The binder covers a patch near the C-terminal end of a CRP-like cAMP-binding protein from Actinocorallia, where helices, strands and loops present several basic side chains around a small glycine- and alanine-rich turn. All structures here are computed, and each change in binding reflects how a prediction rates that variant's interface, with nothing measured.

Target sequence: MFLSLLSEDVKHEIHHVGSSVFYRRNQNLMREGTVLDAVRVLDSGWVKVWARRDGQEQILDLLGPGTILGELELADDQSQLCYITALTDVRATAVQPERFKALAERNPEVYRALAHAITLKFRDEHALRMAHHGTQRLRVLLVRLADRYGRPTPDGFVHVAIPITRTLLASWARLTTAASGKIVTRAFGAGVQFRPDGLLIRRACLEEPDDDL

Starting antibody Fv: VH: DVQLQESGPSLVKPSQTLSLTCSVTGDSITSGMWSWIRKFPGNRLEYMGYVDDEGYTDYNPSLKSRISITRDTSKNQYYLDLNSVTTEDTATYYCANWAAEYWGQGTLVTVSA VL: DIVLTQSPATLSVTPGNSVSLSCRASQSIIDFLHWYQQKSHESPRLLIKFASILVSGIPSRFSGSGSGTDFTLSINSVETEDFGMYFCQQQNIGPFTFGGGTKLEIK

Predicted complex (target, then binder):
Amino acid sequence: MFLSLLSEDVKHEIHHVGSSVFYRRNQNLMREGTVLDAVRVLDSGWVKVWARRDGQEQILDLLGPGTILGELELADDQSQLCYITALTDVRATAVQPERFKALAERNPEVYRALAHAITLKFRDEHALRMAHHGTQRLRVLLVRLADRYGRPTPDGFVHVAIPITRTLLASWARLTTAASGKIVTRAFGAGVQFRPDGLLIRRACLEEPDDDL
Amino acid sequence: DVQLQESGPSLVKPSQTLSLTCSVTGDSITSGMWSWIRKFPGNRLEYMGYVDDEGYTDYNPSLKSRISITRDTSKNQYYLDLNSVTTEDTATYYCANWAAEYWGQGTLVTVSA
Amino acid sequence: DIVLTQSPATLSVTPGNSVSLSCRASQSIIDFLHWYQQKSHESPRLLIKFASILVSGIPSRFSGSGSGTDFTLSINSVETEDFGMYFCQQQNIGPFTFGGGTKLEIK
Repeated sequence: MFLSLLSEDVKHEIHHVGSSVFYRRNQNLMREGTVLDAVRVLDSGWVKVWARRDGQEQILDLLGPGTILGELELADDQSQLCYITALTDVRATAVQPERFKALAERNPEVYRALAHAITLKFRDEHALRMAHHGTQRLRVLLVRLADRYGRPTPDGFVHVAIPITRTLLASWARLTTAASGKIVTRAFGAGVQFRPDGLLIRRACLEEPDDDL
Repeated sequence: DVQLQESGPSLVKPSQTLSLTCSVTGDSITSGMWSWIRKFPGNRLEYMGYVDDEGYTDYNPSLKSRISITRDTSKNQYYLDLNSVTTEDTATYYCANWAAEYWGQGTLVTVSA
Repeated sequence: DIVLTQSPATLSVTPGNSVSLSCRASQSIIDFLHWYQQKSHESPRLLIKFASILVSGIPSRFSGSGSGTDFTLSINSVETEDFGMYFCQQQNIGPFTFGGGTKLEIK
């Protein structure tokens, strides 16, 4: 994502001026309301982006290798909007904000990659916002997971090797776990399967029907 | 190899609760989703419902007021309770995984006075 | 609920001949159609999953085809052990439903 838009020289510079940091599963990388201490680029592993709303965890996004964290707070100098927590073991490169700004001023491609990353986040939020019903929101999220992160299997499924639980997907879709589970089974049947090593998705079951159900 | 085995009474009186046990071997009950399916006289099959890997259930609407599926993870078993049975509930009852890839042997339950 | 209609209800065949069994869905189920065989006093056995994928250990004389609403199970050169009931099942839209079955019997 962010890293894939950069030249190899700039990637090396980021890793040179930054520090490697390790997070175990369930450790926080960032906390809501804190001042930005570093911009982070994910080198390996997966994180959830979430906020507490009405006493409940609300999942906002899942992010993987090559993604930048803290870019919004760097741009507007405001505090962290949300929690970012490791879903797997995570290795990241942490760069002090002023060092990152200096790197970006020396390398204009960094600003273009930041603009692209922010634009993608906006388009993702727009797609989810336009999905007015729970089934539509689940379809948007499952399509996103399958198309971005799925790898083909021999049986005609794609395997999304991210430890996504039923509860996590439900929260991301703004549904209770019970409602989400019923919708997934009733709307997508055997085409969406939760496994310990991720999701199996049969992509065809996610297509919008021509006729209303 | 995943194996499923039904157990329970073969005769139940009308208005009573039909209670069956499925014992699962070769896999942990918490790593999958598990169902009950019945076959009526005359070869009609009905998918009754399931319990998911987090313990949530969903039931065929034709049965939802009468059916309960539960599990005991320490025994690696799951259960069917069907309340207020009538002679029309006479069937062979199968436990199976959610996708119906693995089936138990089936147990005939007769509902009669 | 999705209704699956199997035809014919009974199919008489001489061993060595080939047959086709039909399953029609009341609405599209994509390729989420599975075929089961059930012999007397046995539990159902999965033969074909997702319309056309032969399950490991099932003889290659069995094959499946179709998508949408119309599906076919084919048995090339029927053997004596193939006689029994055949059911289709859909797993696209809950609740999952079965067809009424086709009895394959010796002619």

Numbering is sequential along each chain and follows no antibody scheme. Binder residues are marked heavy or light, and all others belong to the target. Each trial is compared with the reference, the best design so far, which is initially the starting Fv.

In trial 1, making heavy Asp58Glu would probably compromise binding severely. In CDR-H2, the aspartate rests against Lys182 and forms a salt bridge with Arg186, whereas the glutamate variant yields no reliable pose. Since the charge is conserved, the added length may be the problem.

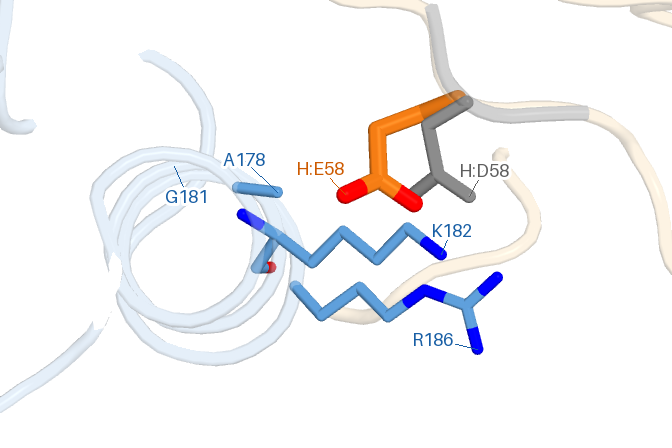
Heavy Asp58Glu laid onto the earlier pose near Ala178, Gly181, Lys182 and Arg186, with the old side chain gray, the new one orange and target residues blue. Each close-up shows one of several predicted models, with close polar atoms joined by dashes; the text counts only contacts that most of the models share.

In trial 2, incorporating light Asn92Asp is predicted to reduce affinity sharply. This CDR-L3 asparagine makes a backbone-to-backbone hydrogen bond with Gly189, and with aspartate the complex cannot be placed with confidence. Either residue could supply that bond, so the cost may lie in bringing a negative charge against an uncharged turn.

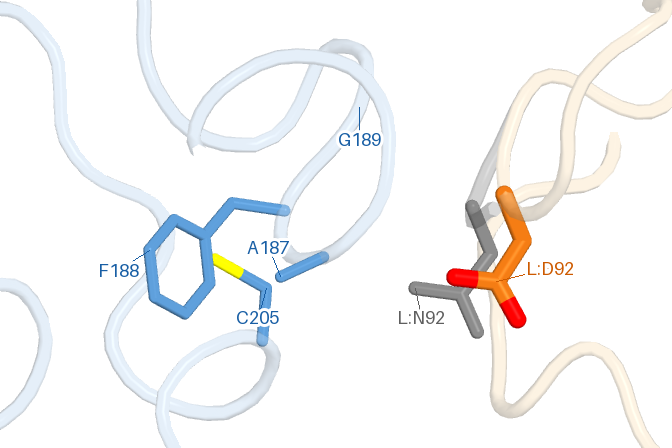
Light Asn92Asp with target Ala187, Phe188, Gly189 and Cys205.

For heavy Met33Ser, in trial 3, predicted binding is essentially unaffected. The CDR-H1 methionine lies against Arg166, which serine only grazes, while light Gly94 gains a backbone hydrogen bond with Thr185. The methionine's packing appears dispensable or offset, and the reference stays.

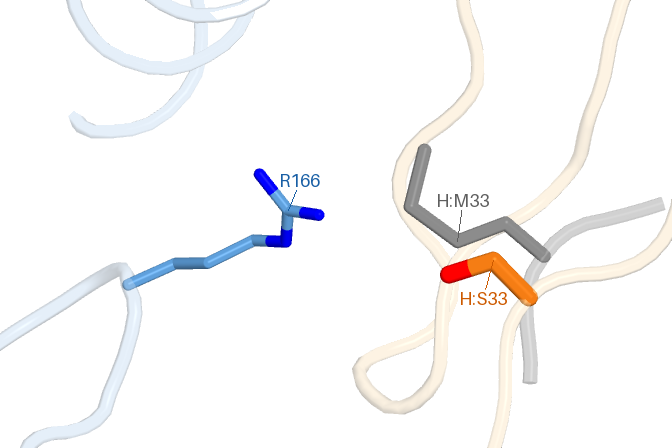
Heavy Met33Ser with target Arg166.

If heavy Tyr59Asp and light Gly94Gln were made together, as in trial 4, binding would probably be badly weakened. The CDR-H2 tyrosine only brushes Arg186, and the CDR-L3 glycine bonds to that arginine backbone to backbone. The variant has no dependable pose, and the loss cannot be assigned to either swap.

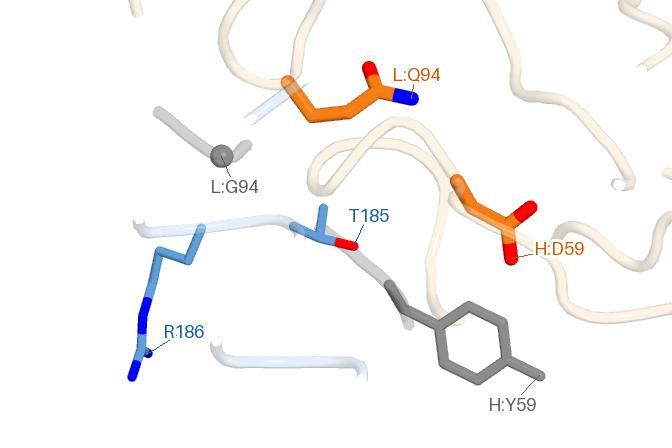
Light Gly94Gln and heavy Tyr59Asp with target Thr185 and Arg186.

Incorporating light Ile93Ser, in trial 5, is expected to boost affinity. The CDR-L3 isoleucine makes only glancing contact with Arg186, and serine sits loosely by Thr185, Arg186 and Gly189. The clearer changes are next door, where light Gly94 gains a backbone hydrogen bond with Thr185 and light Phe96 packs against the same threonine. A smaller residue may let the loop settle onto the helix, although that bond also arose in trial 3 without a net benefit. This variant becomes the reference.

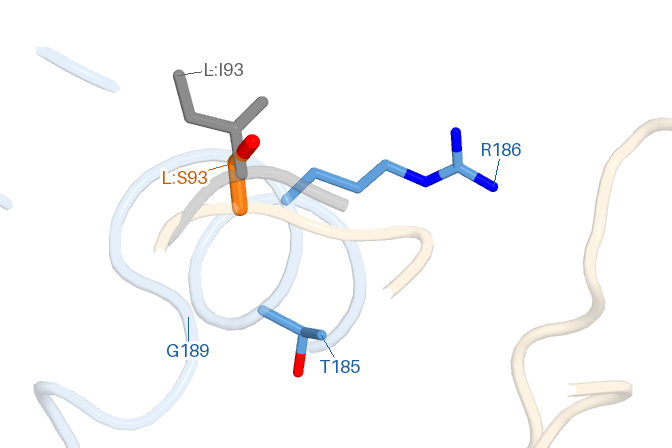
Light Ile93Ser with target Thr185, Arg186 and Gly189.

With heavy Ala99Thr, in trial 6, modelled binding improves. The CDR-H3 alanine has no consistent target contact, while threonine just reaches Ala190 and Gln193. Light Ser93 also gains a hydrogen bond to the Arg186 backbone, so the benefit may be partly indirect. The swap joins light Ser93 in the reference.

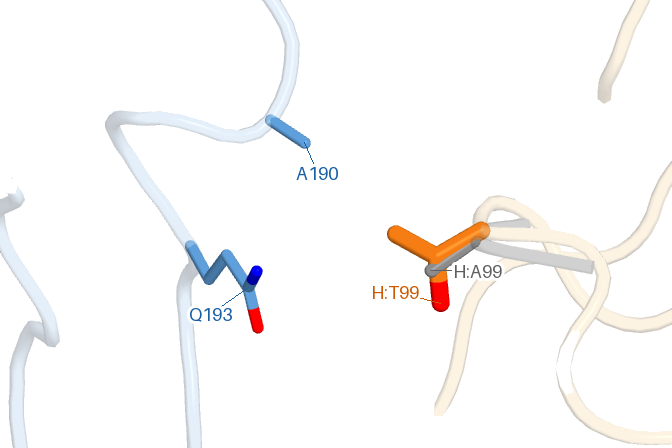
Heavy Ala99Thr with target Ala190 and Gln193.

In trial 7, making light Phe50Tyr would probably impair binding. Both rings pack against Phe157 and Arg202 from CDR-L2, and the added hydroxyl gains no hydrogen bond to the target. Farther away, heavy Tyr56 loses contact with Ala178 and light Phe96 with Thr185, suggesting a shift in how the Fv sits.

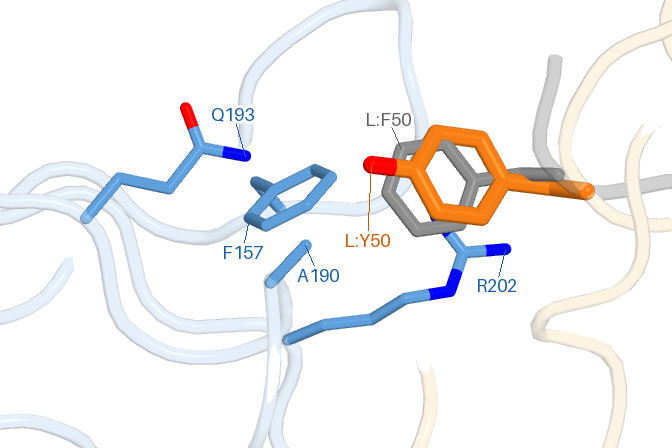
Light Phe50Tyr with target Phe157, Ala190, Gln193 and Arg202.

In trial 8, incorporating heavy Asp53Glu is predicted to leave affinity about the same. Glutamate keeps this CDR-H2 position's salt bridge with Arg166 and adds packing against it. However, heavy Asp52 loses its own salt bridge to Arg166, and heavy Glu54 loses hydrogen bonds to the Arg166 backbone and Thr167. The acidic cluster seems to trade contacts, and the swap is not kept.

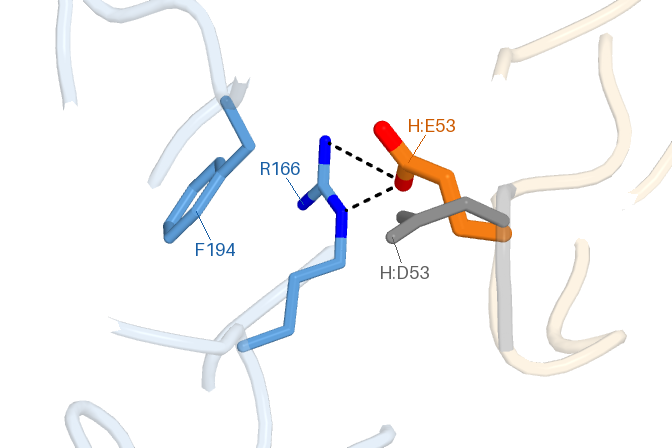
Heavy Asp53Glu with target Arg166 and Phe194.

As for light Asp31Glu, in trial 9, predicted binding suffers greatly. The salt bridge from CDR-L1 to Arg202 survives, but light Phe50 no longer packs on that arginine, and light Ser93 loses its bond to the Arg186 backbone. The longer acid may hold Arg202 in a position that suits the neighbouring residues less well.

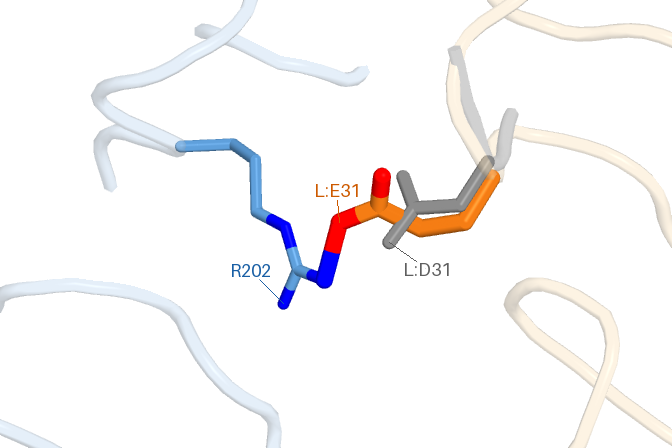
Light Asp31Glu with target Arg202.

If light Phe96Tyr were made, as in trial 10, binding would probably be much poorer. The CDR-L3 phenylalanine packs on Thr185 and Gly189. Tyrosine keeps only the latter contact and hydrogen-bonds to the Ala190 backbone, while light Gly94 gains a bond to Arg186. Meanwhile, heavy Met33 comes away from Arg166, heavy Asp53 loses its salt bridge there, and heavy Tyr50 stops packing on Thr185. Accommodating the hydroxyl apparently disturbs the heavy chain by more than the new bonds repay.

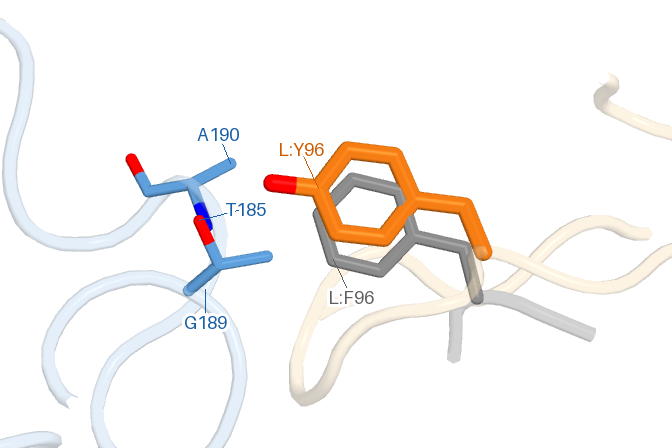
Light Phe96Tyr with target Thr185, Gly189 and Ala190.

Incorporating heavy Tyr56Asp with light Gly94Met, in trial 11, is expected to raise affinity. In CDR-H2, tyrosine covers Thr177 and Ala178, while aspartate touches only Ala178. Methionine retains the glycine's backbone bond with Thr185 and adds packing on Thr185 and Arg186. Heavy Asp53 now packs on Arg166 and heavy Glu54 on Thr177, though heavy Glu54 gives up its bonds to Arg166 and Thr167, and light Phe96 leaves Thr185. The added nonpolar contact and an extra acid near a basic surface could each help, but their shares are unresolved. Both swaps enter the reference.

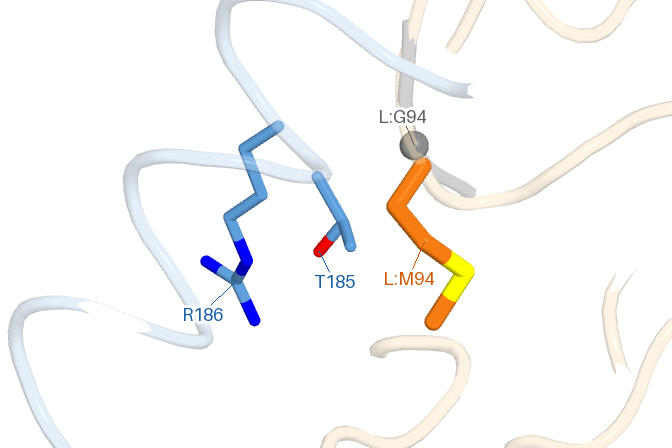
Light Gly94Met with target Thr185 and Arg186.

With light Phe32Pro, in trial 12, computed binding declines. The CDR-L1 ring spans Ala190, Gly191, Arg202 and Cys205, of which proline reaches only Cys205. Light Asp31, light Phe50 and light Ser93 gain packing on Arg202, Ala190 and Arg186, respectively, but the serine loses its hydrogen bond. These adjustments seem unable to replace the broad aromatic surface.

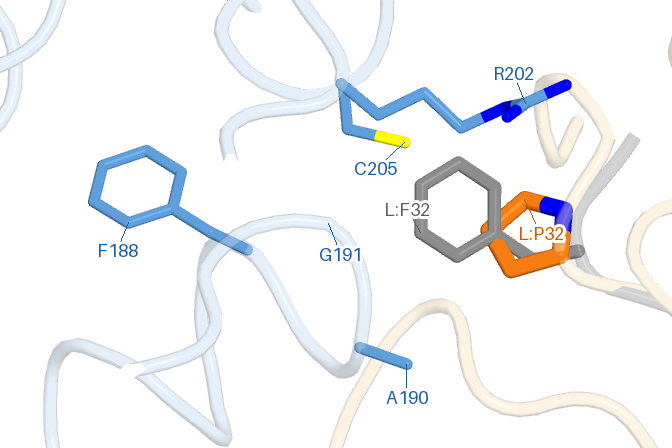
Light Phe32Pro with target Phe188, Ala190, Gly191, Arg202 and Cys205.

In trial 13, making heavy Tyr59Glu would probably leave binding much as it is. Both residues are only marginally in contact with Arg186, and no salt bridge forms, so the reference stands. An acid is thus tolerated here, but the different residue and background leave trial 4 unexplained.

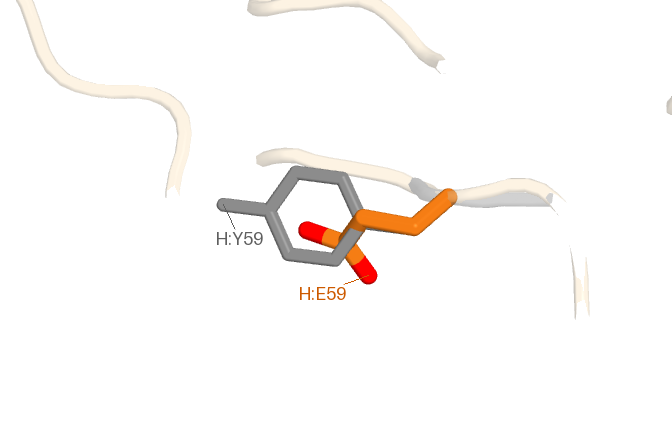
Heavy Tyr59Glu, with no target residue close enough to be drawn.

In trial 14, incorporating light Met94Leu is predicted to lower affinity. Leucine still packs on Thr185 and Arg186 but loses the backbone bond with Thr185. The bonds from light Asn92 to Gly189 and light Ser93 to Arg186 also disappear. The branched side chain may displace a loop that flexible methionine leaves in register.

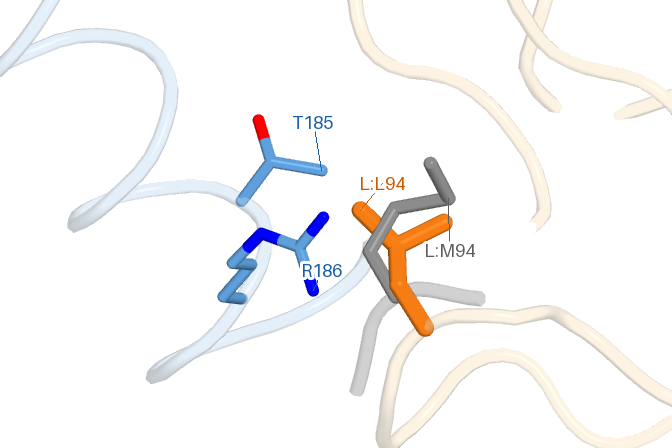
Light Met94Leu with target Thr185 and Arg186.

The best design overall is that of trial 11, carrying heavy Tyr56Asp, heavy Ala99Thr, light Ile93Ser and light Gly94Met. Its interface is confidently modelled, and its predicted binding is far better than that of the starting Fv.

Final design: VH: DVQLQESGPSLVKPSQTLSLTCSVTGDSITSGMWSWIRKFPGNRLEYMGYVDDEGDTDYNPSLKSRISITRDTSKNQYYLDLNSVTTEDTATYYCANWTAEYWGQGTLVTVSA VL: DIVLTQSPATLSVTPGNSVSLSCRASQSIIDFLHWYQQKSHESPRLLIKFASILVSGIPSRFSGSGSGTDFTLSINSVETEDFGMYFCQQQNSMPFTFGGGTKLEIK

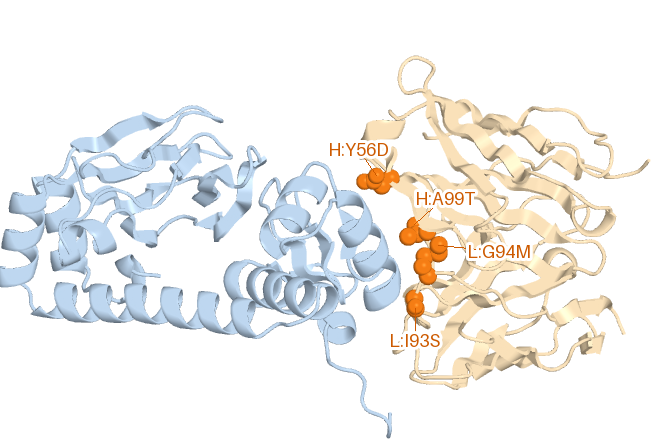
The final complex, with the target pale blue, the binder pale orange and side chains that differ from the start as orange spheres.

The predictions favor a binder whose CDR-L3, from light Gln91 to light Met94, hydrogen-bonds to the backbone of Thr185, Arg186, Gly189 and Ala190. That loop does best with neutral light Asn92, small light Ser93 and unbranched light Met94, the last adopted together with heavy Asp56. Heavy Thr99 is preferred to alanine at the edge of this site. Around the loop, light Phe32, light Phe50 and light Phe96 supply aromatic packing, as do heavy Tyr50 and heavy Trp98, which remain untested. The arginines are paired with acids: short ones at light Asp31 for Arg202 and heavy Asp58 for Arg186, and either aspartate or glutamate at heavy position 53 for Arg166.

The changes predicted to weaken binding are lengthening light Asp31 or heavy Asp58, placing an acid at light position 92, adding a hydroxyl to light Phe50 or light Phe96, replacing light Phe32 with proline, and exchanging light Met94 for leucine. Keeping a salt bridge or gaining a hydrogen bond does not appear sufficient when the surrounding contacts are disturbed.